A binder for this site on a Streptomyces anti-sigma factor antagonist has an awkward chemical problem to solve. The strands it must cover mix acidic side chains with small hydrophobic ones, and a neighbouring helix adds positive charge. Burying such a surface means finding partners for its charges while still packing closely between them.

Target sequence: MSEREPNLDVDVEIRDARTAVLSVAGELDMDTAGRLADHLAEQLGEGRHHLVLDLSALGFMDSSGLNVLIRSVHRAREAGGDLYLAAPNPAVRRILEITGVTTTLPPHDHLAQALAAAGGGR

Starting antibody Fv: VH: QVQLVQSGGEVKKPGASVKVSCKASGYTSTSYFLSWVRQAPGQGLEWMGWINSKYDGTNYEQKFQGRVTMTTDTSTGTAYMELRSLTSDDTAVYYCARGRQDDKGPFFNRVMDVWGQGTTVTVSS VL: DIQLTQSPDSLAVSLGERATINCKSSQSLYNYDNRNDRLAWYQQKPGQPPKLLIYWASTRASGVPDRFSGSGSGTDFTLTISSLQAEDVAVYYCQQFSIRTSTFGGGTKVDIK

Co-folded model of the target and the binder:
Amino acid sequence: MSEREPNLDVDVEIRDARTAVLSVAGELDMDTAGRLADHLAEQLGEGRHHLVLDLSALGFMDSSGLNVLIRSVHRAREAGGDLYLAAPNPAVRRILEITGVTTTLPPHDHLAQALAAAGGGR
Amino acid sequence: QVQLVQSGGEVKKPGASVKVSCKASGYTSTSYFLSWVRQAPGQGLEWMGWINSKYDGTNYEQKFQGRVTMTTDTSTGTAYMELRSLTSDDTAVYYCARGRQDDKGPFFNRVMDVWGQGTTVTVSS
Amino acid sequence: DIQLTQSPDSLAVSLGERATINCKSSQSLYNYDNRNDRLAWYQQKPGQPPKLLIYWASTRASGVPDRFSGSGSGTDFTLTISSLQAEDVAVYYCQQFSIRTSTFGGGTKVDIK
């Protein structure tokens, strides 16, 4: 097996029966976006439909990453929950703005705000 | 060769702020996480937060959110941690720490292989 | 939030004997993508900053003597000093290093009996 030095790292922290926080570090691109998609799908399949995505350690995102976010918010909302974005850096925030994704997925400046939204969205 | 050198110790009054510097040398990486960790006298290690030097991302431990600001100056290789509204409970040695220069992935950046020498902050009336 | 509980708080071990320190996490630290546990061990001597001993639960950092070994997975981890030497008198800390946060255990003081 290859060395496990991917350009994307993902952590999942279970907050309660319906809510998980997923933190990402590195870059979301064609080579890595599928890994995030798999983690989000797993949480949804285990019943955690309120998914908080902490972007504070994410350096870069392209259209592959954006597609994962859009598909995942639709899946979360179909399950009765939502996807909440937290703390994108200026470059990632700009990408979200330019592509219009902020209309569907307005990011929160801080994780605490996203967590509050997730608790209120039950 | 790889070093983190911190600013000198400080004595502060309650209600003041302190800004500790941490200068890196011997590094060639443009992307790293720098953590700040403190240790009160006779106590264990307490993580305060990290800053990513390339993307200016930060994450602070909840008890410090609102009181701490971590910044970097990439032109000088210096990081700063400012803690505001000091109380006697903030008396501690403050360390900066980061991952190894040869880390190849984002996850190695959070292992604290290199530590500064520590900065003693004393808060007394 | 991930909590780490170390045991014992302190121990005294005769020179040349085995010292064992335990660390328990409130949540699994196993990362399936990397097939590793996000657990590190540090040694701290009085008046000095901590020194990294072990990361990924069982990988020795460069320059760390072979008598230091880490084991365990998931939520239960152990640091073992196979033959305690005088220079090993220190406080030892476990650390979880997730992306979002990091947590240290409360520490274990190791002394010579």

All structures and binding effects here were computed, not observed in an experiment. Binder residues are labelled HC (heavy chain) or LC (light chain) and numbered sequentially along each chain; unlabelled residues belong to the target. Each candidate was made from the best design so far, called the working design, and compared with it.

## Candidate 1: HC 55, HC 110 and LC 38

With HC Tyr55 to Leu, HC Arg110 to Pro and LC Arg38 to Ala, predicted affinity fell steeply. No reliable binding arrangement emerged. The tyrosine, in CDR-H2, had rested on Gly59 and Asn89. Both arginines had formed salt bridges to Asp9, and LC Arg38 also reached Asp11. Stripping those acids of their partners may have been costly, though the edits were not separated.

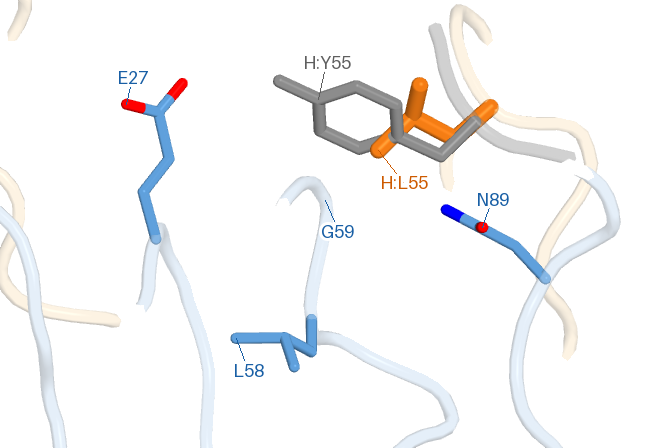
HC Tyr55 to Leu, overlaid on the earlier pose near Glu27, Gly59 and Asn89, with the old side chain gray, the new one orange and target residues blue. Here and below, any dashes link polar atoms that lie close in one sampled model; the text goes by what most predictions agree on, which may be fewer bonds.

## Candidate 2: LC 99

Against the working design, LC Ile99 to Lys sharply lowered predicted affinity. This CDR-L3 isoleucine had packed across two strands, touching Asp9 to Asp11 and Ser23 to Ala25, while its backbone hydrogen-bonded to Asp11. Lysine yielded no dependable pose. Despite the nearby acids, a long charged chain probably made a poor substitute for a compact hydrophobic one.

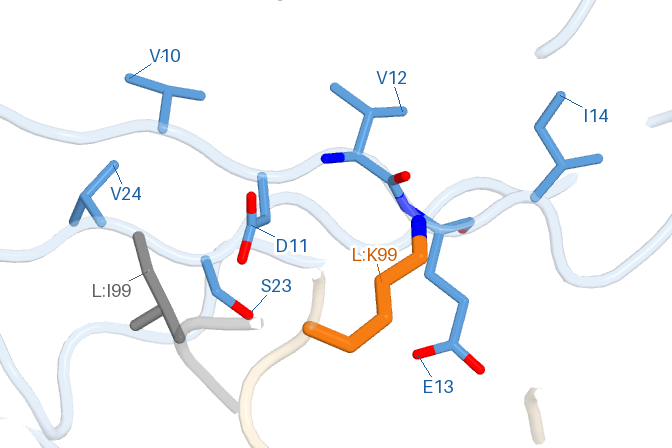
LC Ile99 to Lys, overlaid on the earlier pose near Val10, Asp11 and Val24.

## Candidate 3: HC 104, HC 106 and LC 34

Making HC Lys104 to Tyr, HC Pro106 to Phe and LC Asn34 to Met was predicted to compromise binding. The tyrosine added Asn7 to the existing Glu5 contact, and the methionine settled against Pro6. However, the phenylalanine lost proline's packing on Asp9 and Ala25, and HC Phe107 also left Asp9. The bulkier CDR-H3 may have fitted the strands less well.

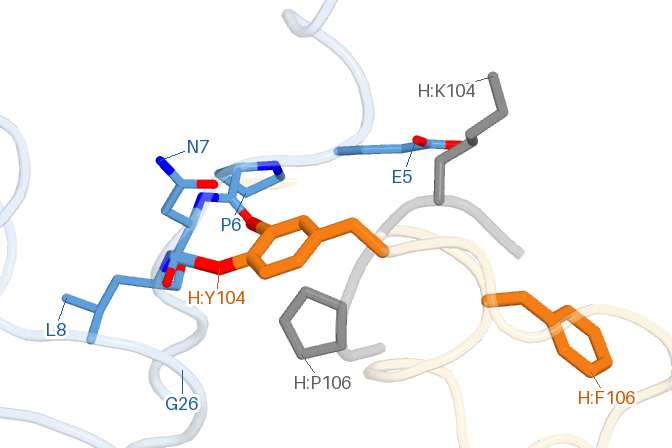
HC Pro106 to Phe and HC Lys104 to Tyr near Glu5, Pro6 and Asn7, with the old binder overlaid on the new pose.

## Candidate 4: LC 34 and LC 99

For the variant combining LC Asn34 to Tyr with LC Ile99 to Val, computed affinity dropped heavily. The asparagine had only grazed Pro6 and Asp9, whereas the isoleucine was central to the interface. Valine, one carbon shorter, might have underfilled that spot, but the pose was too uncertain to tell, and the tyrosine could also have contributed.

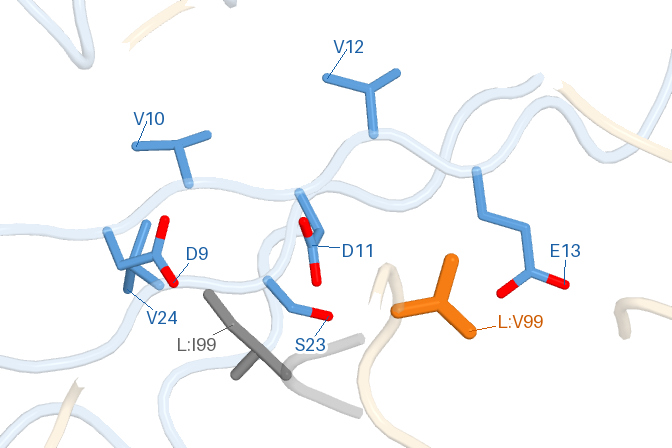
LC Ile99 to Val, overlaid on the earlier pose near Asp9, Asp11 and Val24.

## Candidate 5: HC 57, LC 31 and LC 99

Relative to the working design, HC Gly57 to Thr, LC Asn31 to His and LC Ile99 to Val greatly reduced predicted affinity. No credible pose remained. The glycine had brushed Ser56, and the asparagine had hydrogen-bonded to the Val10 backbone. Sharing an edit with the previous candidate cast suspicion on the valine without isolating it.

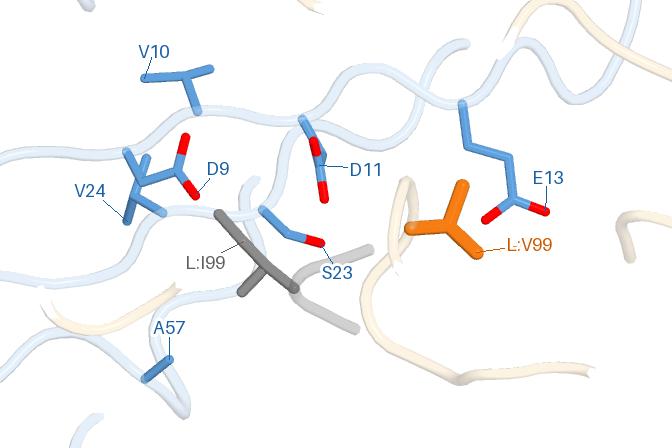
LC Ile99 to Val, overlaid on the earlier pose near Val10, Ser23 and Ala57.

## Candidate 6: LC 31

Changing LC Asn31 to Ser was expected to leave binding essentially untouched. The shorter CDR-L1 side chain gave up the hydrogen bond to Val10 and only skimmed Asp9. HC Trp50 lost Ser56, and HC Pro106 lost Asp9 and Ala25. These contacts appeared dispensable here, but with no gain, asparagine stayed.

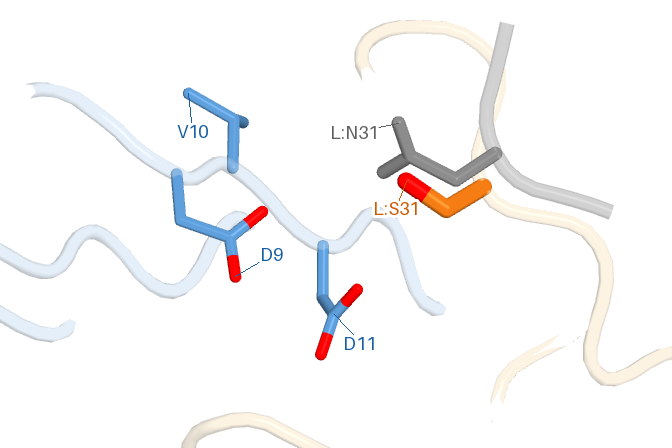
LC Asn31 to Ser beside Asp9, Val10 and Asp11.

## Candidate 7: HC 104

For the HC Lys104 to Thr variant, predicted affinity held steady. Lysine had touched Glu5 without a salt bridge, and threonine made no lasting contact. That peripheral touch apparently contributed little, and the working design was unchanged.

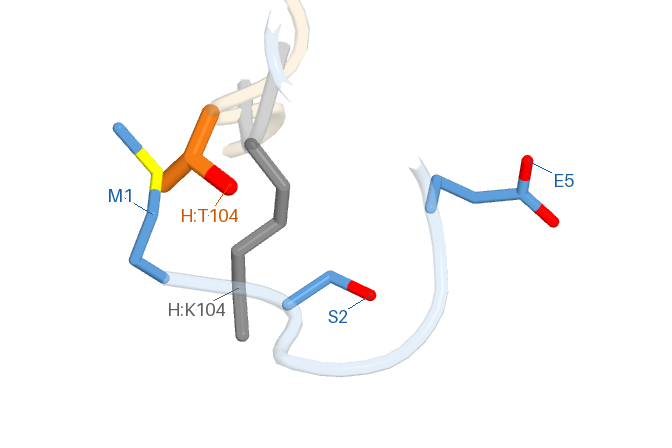
HC Lys104 to Thr near Met1, Ser2 and Glu5.

## Candidate 8: LC 33

Compared with the working design, LC Asp33 to Glu raised predicted affinity. Aspartate had packed against the helical Arg35 and hydrogen-bonded to His39. Glutamate kept that bond and, with its extra reach, formed a salt bridge to Arg35. The pose also shifted: HC Phe108 gained Asn7, Leu8 and Ala25, while HC Pro106 and HC Phe107 lost strand contacts. Both the charge pair and the repacking may have helped. This became the working design.

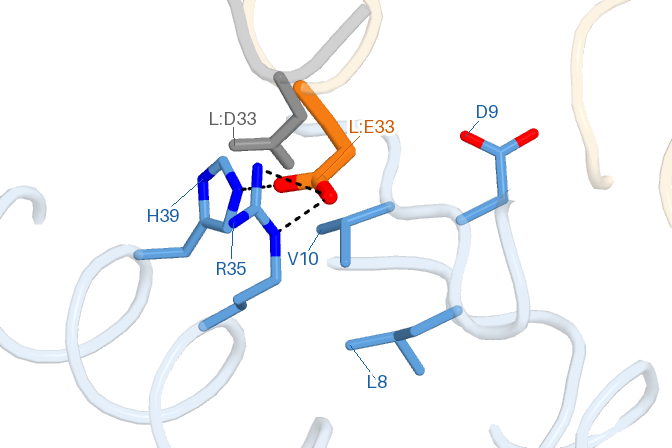
LC Asp33 to Glu with Val10, Arg35 and His39.

## Candidate 9: HC 107, HC 108 and LC 33

Introducing HC Phe107 to Tyr, HC Phe108 to Arg and LC Glu33 to Asp was predicted to weaken binding. The tyrosine picked up Asp9, but the arginine replaced none of HC Phe108's broad packing on Pro6 to Asp9, Ala25 and Gly26. The aspartate held His39 but lost the Arg35 salt bridge. Either loss could explain the decline.

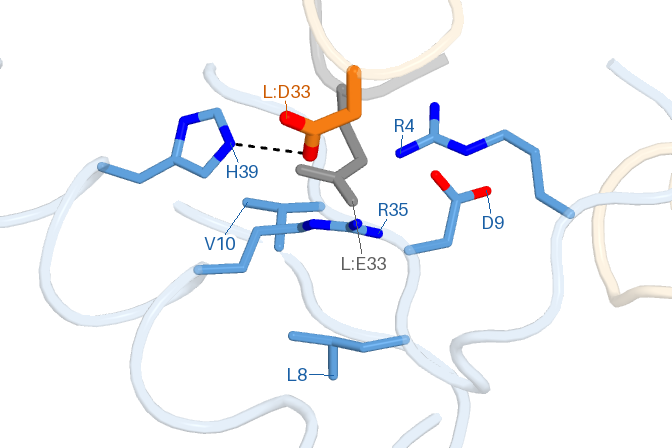
LC Glu33 to Asp with Val10, Arg35 and His39.

## Candidate 10: HC 57, HC 107 and LC 34

With HC Gly57 to Asn, HC Phe107 to Tyr and LC Asn34 to Arg, computed affinity improved. The new asparagine hydrogen-bonded to the Ser56 backbone, and the tyrosine packed on Asn7, Ala25 and Gly26, where phenylalanine had lacked steady contact. The arginine surrendered a hydrogen bond to Asp9 and found no partner.

Elsewhere, salt bridges formed from HC Lys54 to Glu27 and from LC Arg100 to Asp54, while HC Phe108 lost some packing. No single edit could claim the gain, and all three entered the working design.

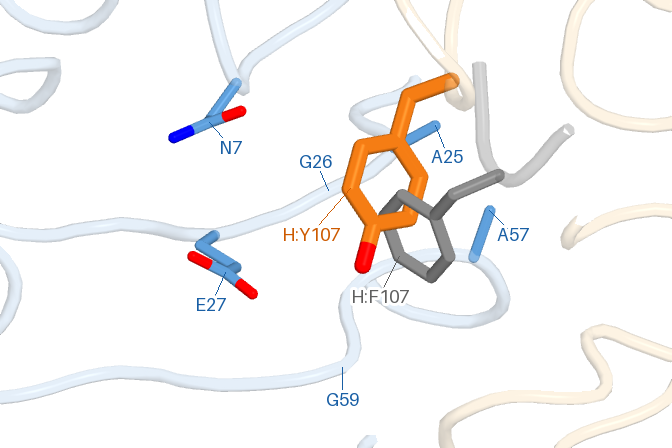
HC Phe107 to Tyr near Asn7, Ala25 and Gly26.

## Candidate 11: HC 108

Against the new working design, HC Phe108 to Trp kept predicted affinity at baseline. The larger ring lost phenylalanine's contacts with Leu8 and Asp9, and HC Arg110's salt bridge to Asp9 disappeared too. The contacts did not explain why this cost so little. Phenylalanine stayed.

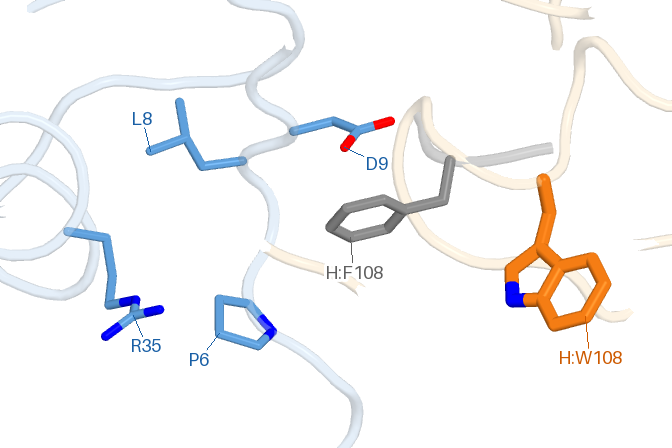
HC Phe108 to Trp near Leu8, Asp9 and Arg35.

## Candidate 12: HC 104 and LC 33

Making HC Lys104 to Thr and LC Glu33 to Asp was predicted to improve binding. Threonine gave up only a faint touch on Glu5. This time aspartate kept both the Arg35 salt bridge and the His39 hydrogen bond, and packed on both residues. HC Tyr107 also gained a hydrogen bond to Arg35, and HC Pro106 reached Asn7.

The best acid length therefore seemed to depend on the surrounding loops, though the threonine's share remained unknown. Both edits joined the working design.

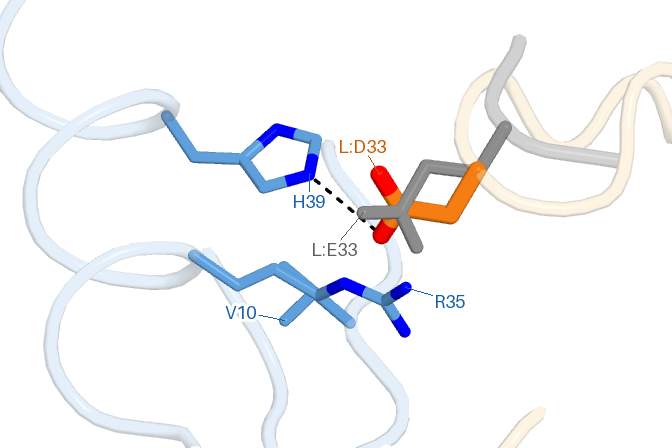
LC Glu33 to Asp beside Val10, Arg35 and His39.

## Candidate 13: HC 55 and LC 98

For the variant carrying HC Tyr55 to Phe and LC Ser98 to Ala, predicted affinity fell sharply. Each edit removed a hydroxyl, and no trustworthy pose resulted. The tyrosine had hydrogen-bonded to Glu27 and packed on Glu27 and Gly59, while the serine had only grazed Asp11. That made the tyrosine the likelier, though unconfirmed, cause.

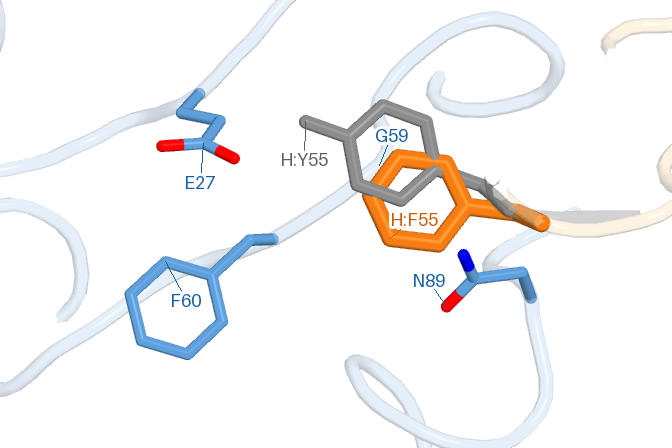
HC Tyr55 to Phe, overlaid on the earlier pose near Glu27, Gly59 and Asn89.

## Candidate 14: LC 32, LC 36 and LC 38

Relative to the working design, LC Tyr32 to Ser, LC Asn36 to Lys and LC Arg38 to Lys left computed affinity about level. The first two positions made little or no contact before or after. LC Lys38 kept the salt bridge to Asp11 but not to Asp9, and HC Tyr107 let go of Arg35. Retaining the positive charge may have been enough. The edits were not kept.

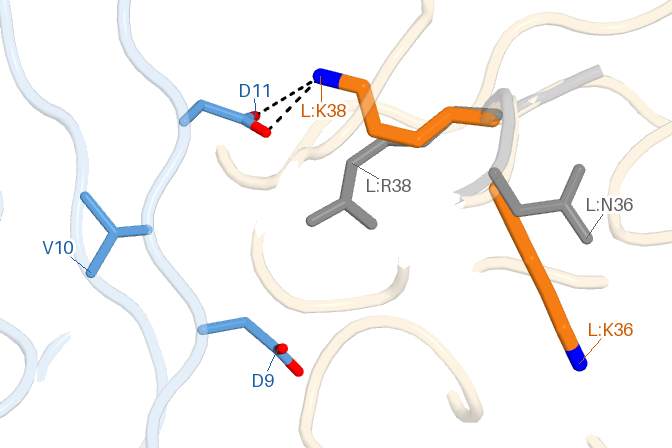
LC Arg38 to Lys and LC Asn36 to Lys near Asp9, Val10 and Asp11.

## Candidate 15: HC 108 and LC 36

Introducing HC Phe108 to Arg and LC Asn36 to Lys was expected to make little difference to binding. Neither position held a steady contact before or after, so unlike in candidate 9, the arginine displaced no packing. HC Pro106 lost Asn7 and HC Tyr107 lost Arg35, at no apparent cost. The working design stood.

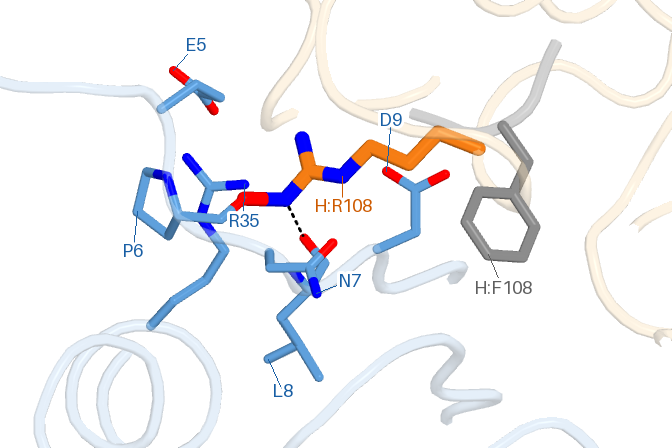
HC Phe108 to Arg near Pro6, Asp9 and Arg35.

## Candidate 16: LC 99

For the LC Ile99 to Asn variant, predicted affinity declined greatly. Asparagine kept the backbone bond to Asp11 and added hydrogen bonds to the Asp9 and Ser23 backbones, but its packing shrank to Asp11 and Ala25. The new bonds apparently could not repay the lost hydrophobic fit over Val10 and Val24. Isoleucine stayed.

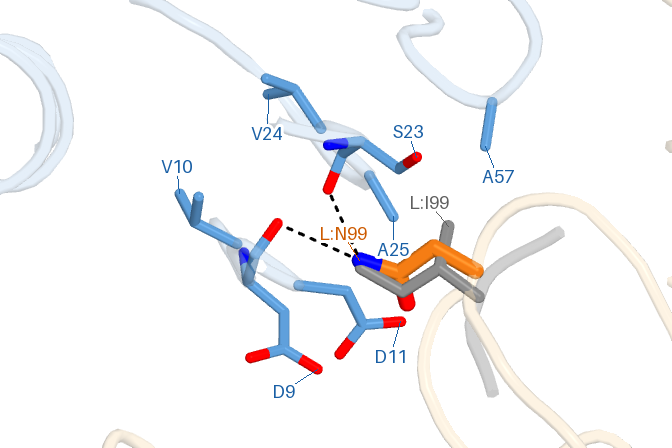
LC Ile99 to Asn among Asp9, Val10, Ser23 and Val24.

## What this target wants

Candidate 12 was the best design, with a confidently modelled interface and far better predicted binding than the start. It differed by HC Gly57 to Asn, HC Lys104 to Thr, HC Phe107 to Tyr and LC Asn34 to Arg.

Final sequence: VH: QVQLVQSGGEVKKPGASVKVSCKASGYTSTSYFLSWVRQAPGQGLEWMGWINSKYDNTNYEQKFQGRVTMTTDTSTGTAYMELRSLTSDDTAVYYCARGRQDDTGPYFNRVMDVWGQGTTVTVSS VL: DIQLTQSPDSLAVSLGERATINCKSSQSLYNYDRRNDRLAWYQQKPGQPPKLLIYWASTRASGVPDRFSGSGSGTDFTLTISSLQAEDVAVYYCQQFSIRTSTFGGGTKVDIK

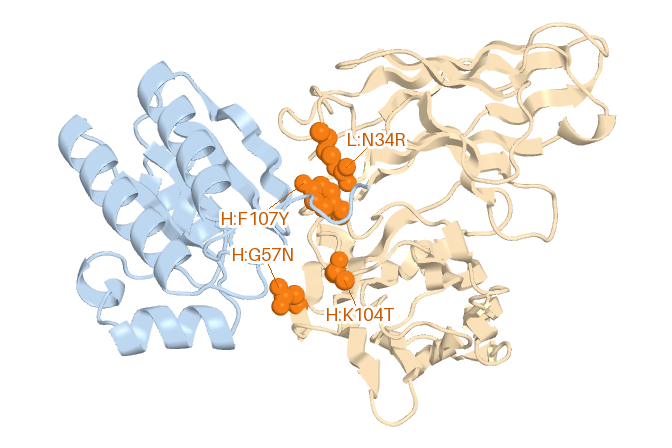
The final complex, with the target pale blue, the binder pale orange and side chains that differ from the start as orange spheres.

Above all, the predictions favored isoleucine at LC 99, packed across the two strands. Around it, they favored matched charges: a basic side chain at LC 38 for Asp11 and ideally Asp9, arginine at LC 100 facing Glu13 and Asp54, and an acid at LC 33 long enough, in its setting, to pair with Arg35 and His39.

On the heavy chain, the favored design used HC Tyr55 to bond with Glu27, HC Asn57 to bond with Asn89 and the Ser56 and Leu58 backbones, and HC Pro106 and HC Tyr107 to cover Glu5 to Asp9. None of these was tested alone.

The predictions argued against polar or charged replacements at LC 99 and, less certainly, against shortening it to valine, putting a bulky ring at HC 106, or removing the HC 55 hydroxyl or the LC 38 charge. Extra positive charge with no partner brought no predicted benefit of its own.